# A nanobody against UPF0235 protein GH146_00215

The target is GH146_00215, a small protein of the UPF0235 family. The site spans its amino terminus, a strand and adjoining loop, and a helix near its carboxyl terminus. The binder is a 126-residue nanobody with three binding loops, CDR1 to CDR3. Every structure and binding effect here is computed, not measured.

Target sequence: MRLQETAQGVVLDVYVKPNSKEFRLELDEGELVVLCREAPVKGKVNKELLKKFSRLFGRKVELVSGFTSRQKKFLISDIEVDEVNRILASASNTR

Starting nanobody: QVQLQESGGGLVQAGGSLRLSCAASERTSRFGAMGWFRQGPGKEREFAAAIRMSDGSTYYADSVKGRFTISRDNDKNTVYLQMNSLKPDDTAVYYCAAPVLFAEGAHSNPRTYPYWGQGTQVTVSS

A model of the two together, with the target as the first chain:
Amino acid sequence: MRLQETAQGVVLDVYVKPNSKEFRLELDEGELVVLCREAPVKGKVNKELLKKFSRLFGRKVELVSGFTSRQKKFLISDIEVDEVNRILASASNTR
Amino acid sequence: QVQLQESGGGLVQAGGSLRLSCAASERTSRFGAMGWFRQGPGKEREFAAAIRMSDGSTYYADSVKGRFTISRDNDKNTVYLQMNSLKPDDTAVYYCAAPVLFAEGAHSNPRTYPYWGQGTQVTVSS
């Protein structure tokens, strides 16, 4: 589980837990675990993640793998690793 | 609140050894990695070593490879830097740092680390 820089931005690996009481980011063993409110049906989890991540990072976010898996990869466009880590650090402090 | 505290710095003669410790206020498993940077007099902060928390992989700057060893003790939430064959050029303030997520290839860039300790001075005399 990691961040990977690409020419287009940063790829973010996440593990998703659906059907949660709240949307929340957790860090465990160097991995990002995301609690989603939506049920894991009809792409609802994917929609929630795309909306929340676009808002969190202030960038275009695309799902690039794991469309039907709890292990997902998202591309965050036009961003660098240092900014992603700063945003995640700030989000951890408020939760 | 994340806090990192370095210890183990001091004065040592060239050829000698020191072991630095970095204690984290939280479980080290919440970080993607932990690393060491150093800043010599009049120089920019530079990467020395890092250990990836998911698998224990280690990364070293060329200037310290073969002389420095990074290790961890997860039970103590502590990372160590064993420094052998010290040279006067190793004189620096040594900082412990941690990212939220590990980014291989960018791990040597101090800007990718949001968490920093206050530093410990290492002075290597000739």

Numbering runs sequentially along each chain, without an antibody scheme. Residues belong to the binder unless marked as the target's. Each trial mutates the running best, initially the starting nanobody, and is compared with it.

## CDR3 and its surroundings

Problem 1. What does F102→V in CDR3 do?

Solution. It is predicted to diminish binding greatly. Valine keeps the backbone hydrogen bond to target L3, but elsewhere S29 loses its bond to target G30 and T112 leaves target D82. The aromatic ring may help position the loops, though its own contacts do not show how.

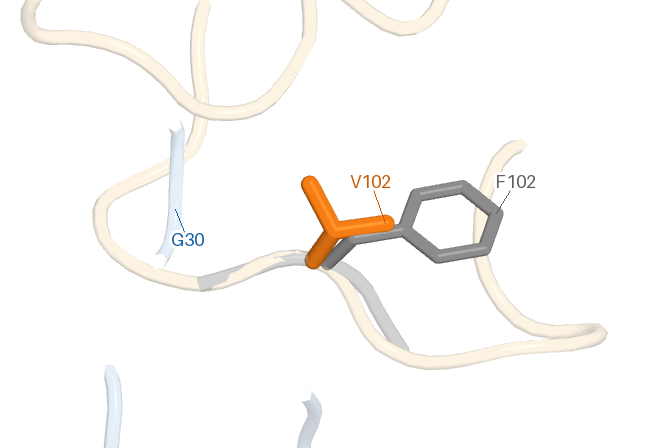
F102→V near target G30, with the old side chain gray, the new one orange and target residues blue. The close-ups each come from a single predicted structure, whose polar contacts are dashed; some don't hold up in repeat predictions, and the text doesn't count them.

Problem 2. How does P99→Y in CDR3 fare?

Solution. Predicted binding is diminished. Proline only grazes target N85, whereas tyrosine rests against it. However, A103 loses target L3 and S29 loses its bond to target G30, so the large ring may displace other parts of the interface.

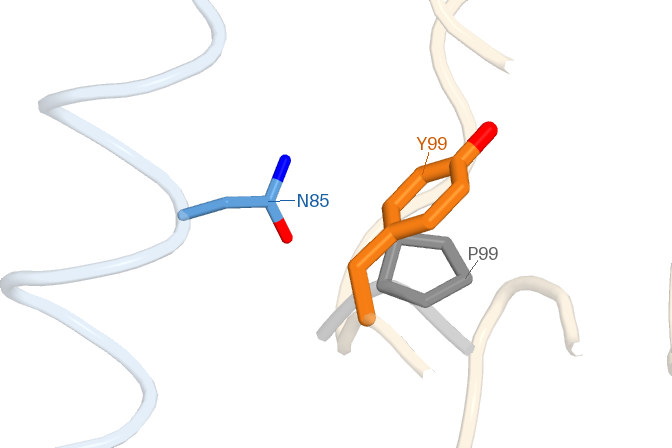
P99→Y beside target N85.

Problem 3. What follows from R30→K in CDR1 with V100→I and A103→E in CDR3?

Solution. The set is predicted to diminish binding sharply. Lysine, like arginine, hardly reaches the target, and isoleucine keeps valine's contacts. E103 gives up alanine's contact with target V81 and bonds to the backbone of target E5, bringing like charges together. F102 also loses its bond to target L3. Repulsion is plausible, but no mutation is isolated.

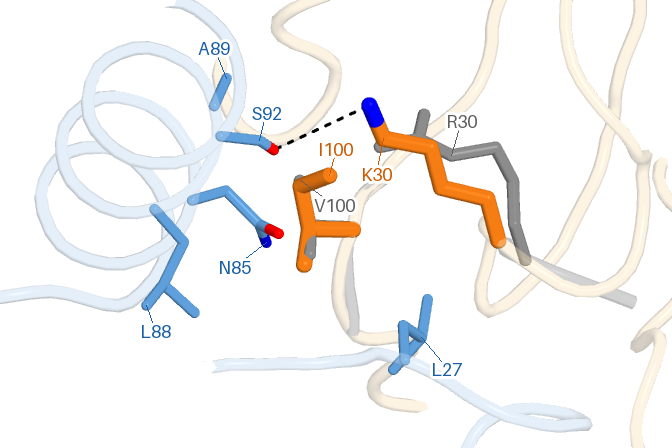
V100→I and R30→K with target L27, N85, L88, A89 and S92.

Problem 4. What happens with P99→L?

Solution. Leucine is predicted to boost binding, and this variant becomes the running best. It brushes target N85 just as proline does, while T112 loses its hold on target V81, D82 and N85. The contacts do not explain the gain.

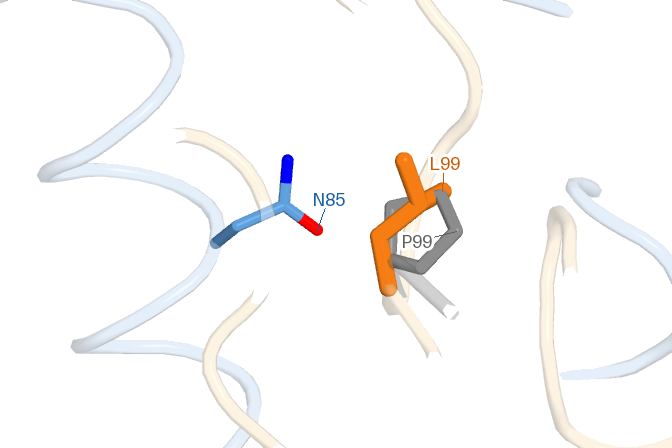
P99→L beside target N85.

Problem 5. What do S54→G in CDR2 and R111→K in CDR3 do?

Solution. Predicted binding is essentially unchanged, and the running best stands. Position 54 remains at the fringe of target E29. Lysine still lies against target D82 but lacks arginine's salt bridge, suggesting that this bridge is not essential.

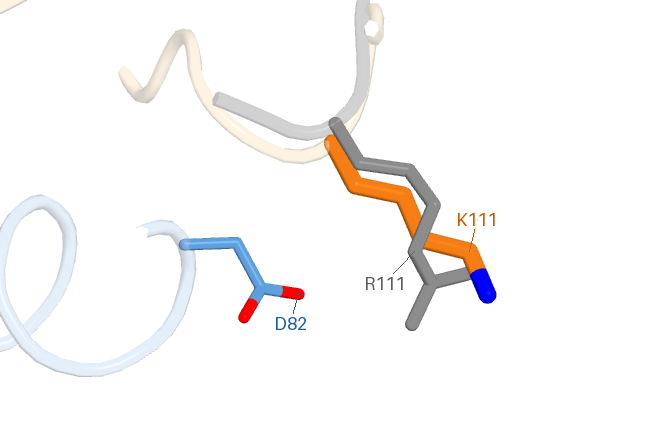
R111→K beside target D82.

Problem 6. How do V100→I, A103→Y and R111→L, all in CDR3, fare?

Solution. Together they are predicted to diminish binding. Isoleucine again matches valine's contacts, and L111 touches target D82 without a salt bridge. Tyrosine adds target Q4 and E5 to alanine's contacts, yet F102 loses its backbone bond to target L3. This also happens in the E103 variant, so a larger residue here may push the loop out of place, though both variants share I100.

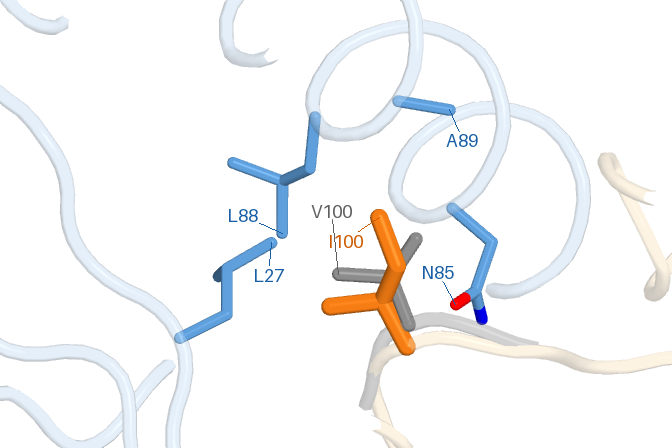
V100→I with target L27, N85, L88 and A89.

Problem 7. What comes of T112→E and Y115→T in CDR3?

Solution. Binding is predicted to diminish greatly, and no reliable complex emerges. In the running best, T112 skims target V81, D82 and N85, while Y115 rests on target A89 and bonds to its backbone. An acid near target D82, the missing ring, or both could be responsible.

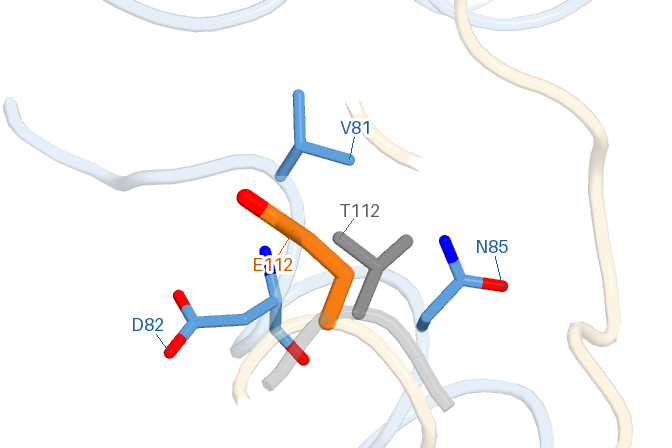
T112→E with target V81, D82 and N85.

## CDR1 and CDR3 around the target's loop and helix

Problem 8. What does G32→N in CDR1 do?

Solution. The prediction is greatly diminished binding. Glycine scarcely meets target G30, while asparagine presses against it and bonds to its backbone. Meanwhile A103 loses target L3. In this setting, making room for a side chain may cost more than the new bond returns.

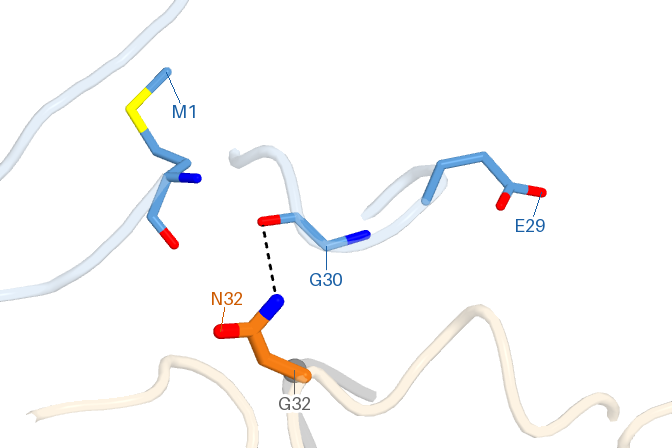
G32→N with target M1, E29 and G30.

Problem 9. How do L101→G and R111→Y in CDR3 fare?

Solution. They are predicted to diminish binding severely, leaving no dependable pose. L101 ordinarily nestles against target L3, G30 and L88, and R111 pairs with target D82. Since the salt bridge seems dispensable in trial 5, losing leucine's nonpolar bulk is the likelier cause, although tyrosine may contribute.

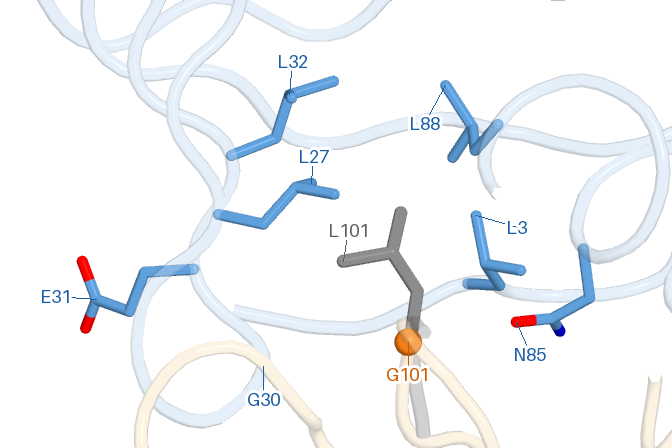
L101→G, laid onto the earlier design's pose, with target L3, L27, G30, E31, L32, N85 and L88.

Problem 10. What happens with G32→Q?

Solution. Glutamine is predicted to diminish binding. It forms a hydrogen bond to the backbone of target G30 that glycine lacks, but the binder shifts. Despite some new contacts, V100 loses target A89 and L101 loses target L3 and L88. The bond seems poor compensation for that hydrophobic packing.

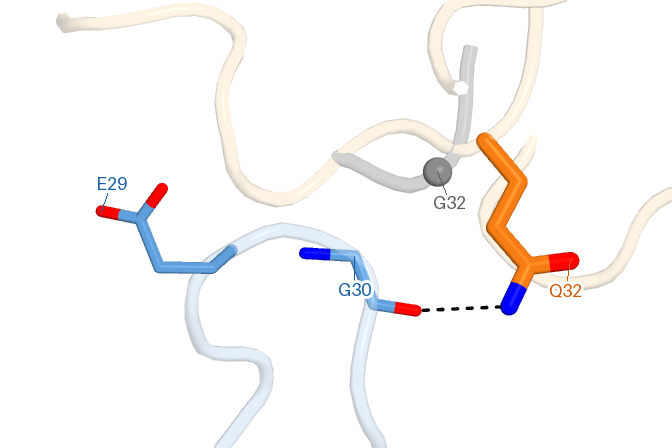
G32→Q with target E29 and G30.

Problem 11. What follows from R30→K and F31→M in CDR1 with L101→I in CDR3?

Solution. Modelled binding is diminished. Lysine drops arginine's hydrogen bond to target S92, while M31 gains a backbone bond to target G30, which phenylalanine only brushes. Isoleucine keeps target L3, L88 and N85 but loses leucine's contact with target G30. These chemically mild changes cannot be judged separately.

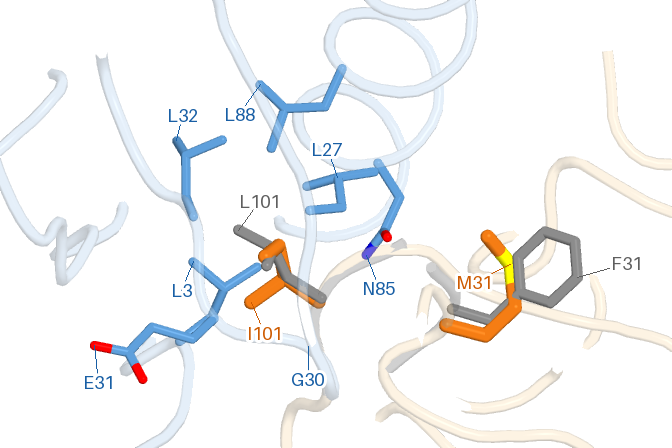
L101→I and F31→M with target L3, L27, G30, E31, L32, N85 and L88.

Problem 12. What do S29→Y and G32→S in CDR1 and R111→I in CDR3 do?

Solution. A steep fall in binding is predicted. Tyrosine trades serine's backbone bond to target E29 for contact with target L27, and S32 makes no lasting contact. I111 touches target D82 but cannot pair with its charge. CDR1 may have slipped along the target's loop, though the blame could be shared.

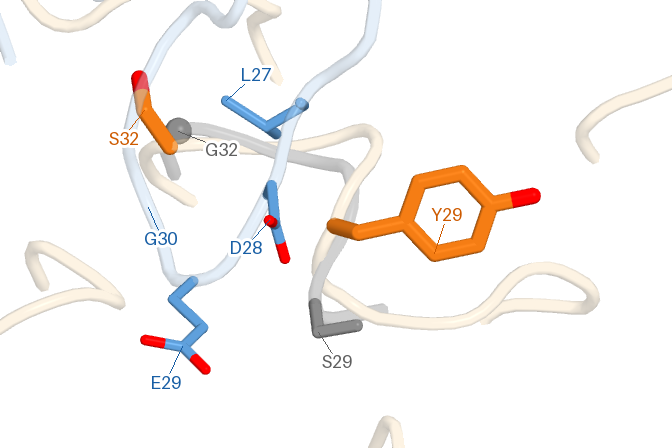
S29→Y and G32→S with target L27, D28, E29 and G30.

Problem 13. How do L99→G, V100→G and R111→T in CDR3 fare?

Solution. The combination is predicted to diminish binding drastically, and the binder finds no convincing position. L99 contributes little contact, but V100 covers target L27, L88 and A89, and R111 pairs with target D82. Adjacent glycines probably both uncover that nonpolar patch and loosen the loop.

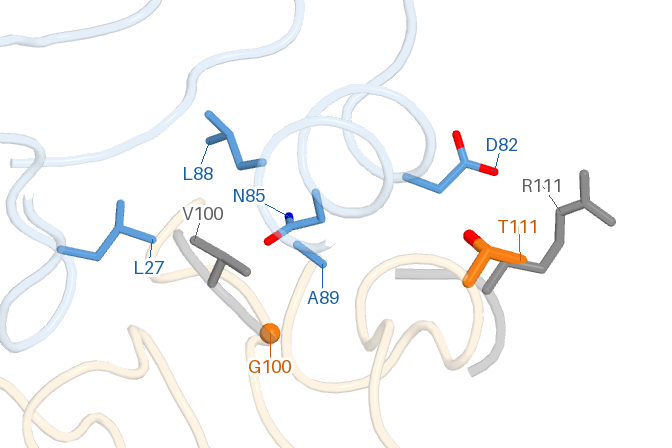
V100→G and R111→T, laid onto the earlier design's pose, with target L27, D82, N85, L88 and A89.

Problem 14. What comes of F31→K in CDR1 with F102→E and Y115→M in CDR3?

Solution. Predicted binding is far weaker, with no trustworthy complex. Before mutation, F31 grazes target E29 and G30, F102 bonds to the backbone of target L3, and Y115 holds target A89. Replacing these rings, in part with charges, may disturb the loops' shape, but the individual effects are unknown.

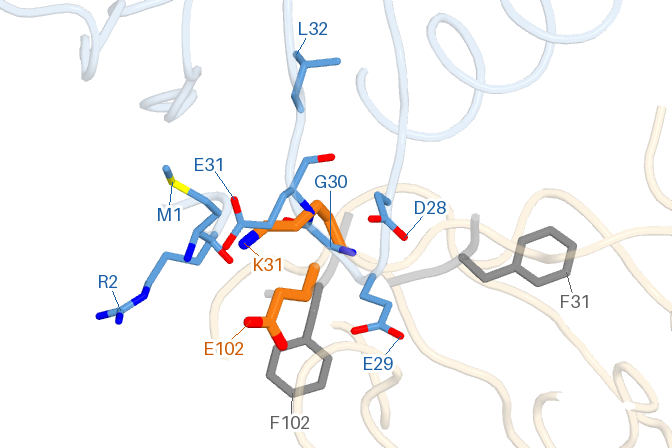
F31→K and F102→E, laid onto the earlier design's pose, with target M1, R2, D28, E29, G30, E31 and L32.

## CDR2 and CDR1 at the target's amino terminus

Problem 15. What do R52→T and S54→D in CDR2 do?

Solution. The pair is predicted to boost binding and joins L99 in the running best. R52 bonds to the backbone of target M1 but puts a positive charge near target R2. Threonine removes both features. D54, replacing a serine that only skims target E29, forms a salt bridge with target R2. D55 now does likewise, and F102 settles against that arginine. Turning repulsion into attraction probably explains the gain, though neither mutation is tested alone.

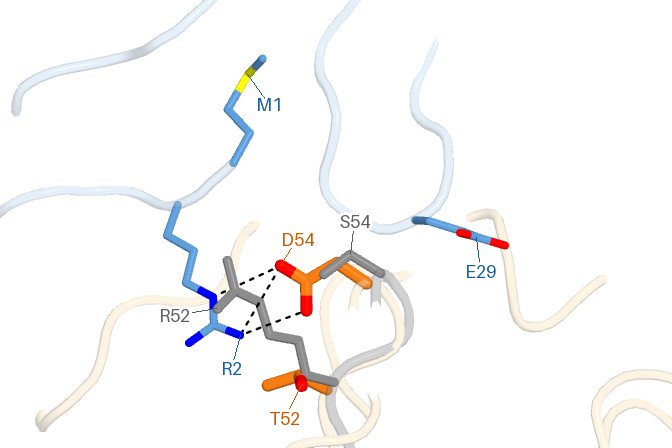
S54→D and R52→T with target M1, R2 and E29.

Problem 16. How does G32→N fare on this running best?

Solution. It is predicted to diminish binding. Asparagine leans on target G30 more than glycine does, but forms no hydrogen bond to it. R30 gains a bond to target N93 and T52 meets target R2, so the contacts leave the decline unexplained.

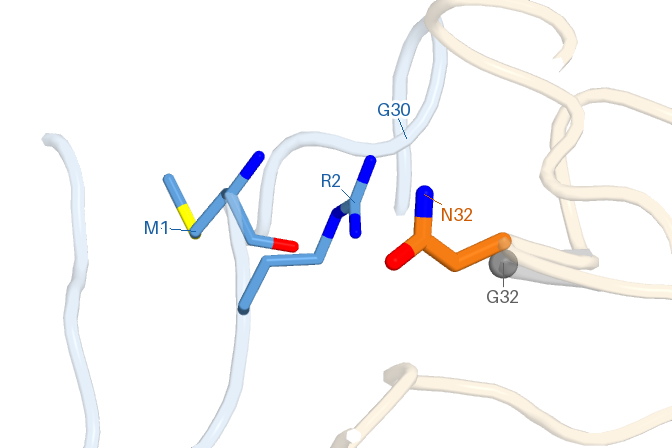
G32→N with target M1, R2 and G30.

Problem 17. What follows from G32→N in CDR1 with L99→P and E104→N in CDR3?

Solution. Together they are predicted to boost binding, and all are kept. N32 now bonds to the backbones of target M1 and G30, and R30 gains a backbone bond to target G30, although L101 loses target L88 and A106 loses target V81. P99 grazes target N85 as leucine does, and N104 brushes target L3, where glutamate has no stable contact. Since G32→N alone is unfavorable, one or both CDR3 mutations must matter, perhaps by helping asparagine fit.

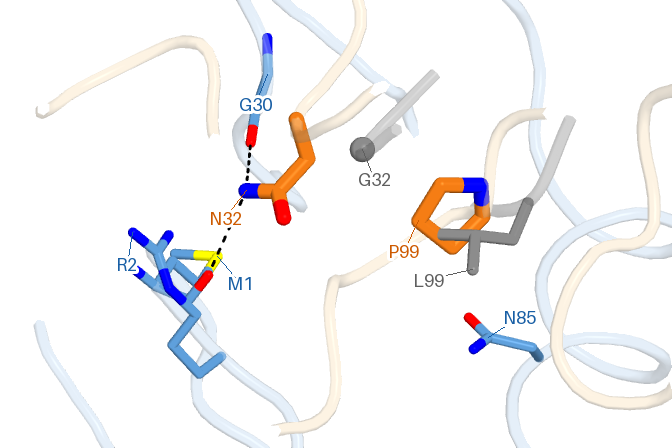
G32→N and L99→P with target M1, R2, G30 and N85.

## The whole interface

The design from trial 17 is the overall best, predicted to bind far better than the start, with a confidently modelled interface. It carries G32→N, R52→T, S54→D and E104→N, with proline restored at 99.

Final nanobody: QVQLQESGGGLVQAGGSLRLSCAASERTSRFNAMGWFRQGPGKEREFAAAITMDDGSTYYADSVKGRFTISRDNDKNTVYLQMNSLKPDDTAVYYCAAPVLFANGAHSNPRTYPYWGQGTQVTVSS

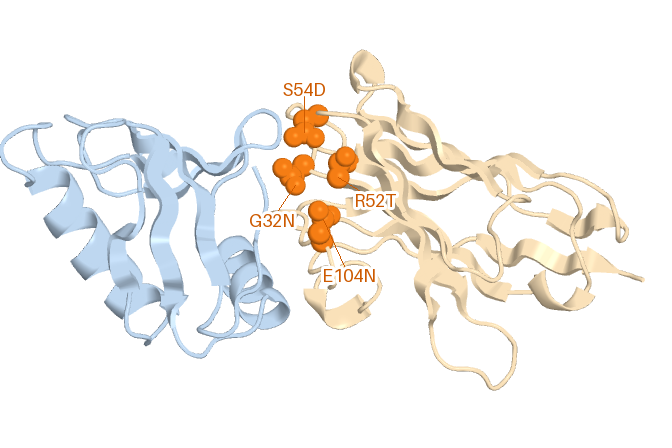
The final complex, with the target pale blue, the binder pale orange and side chains that differ from the start as orange spheres.

The predictions favor a nonpolar CDR3 center: V100 on target L27, L88 and A89, L101 on target M1, L3 and L32, and a small A103 on target L3 and V81. Backbone bonds from V100 and L101 to target N85, and from F102 to target L3, secure it. Aromatic residues at 102 and 115 appear worth keeping, while R111, T112 and P114 line the target's helix.

Around target R2, they favor a neutral residue at 52 and acids at 54 and 55. Along target E29 and G30, they favor hydrogen bonds from S29, R30 and N32, with N32 paying off only in the variant that also has P99 and N104.

They disfavor valine at 102, tyrosine at 99 and lone amide substitutions at 32. Less certainly, because the mutations come in groups, they disfavor glycine at 100 or 101, bulk at 103, and like charges facing target R2, E5 or D82.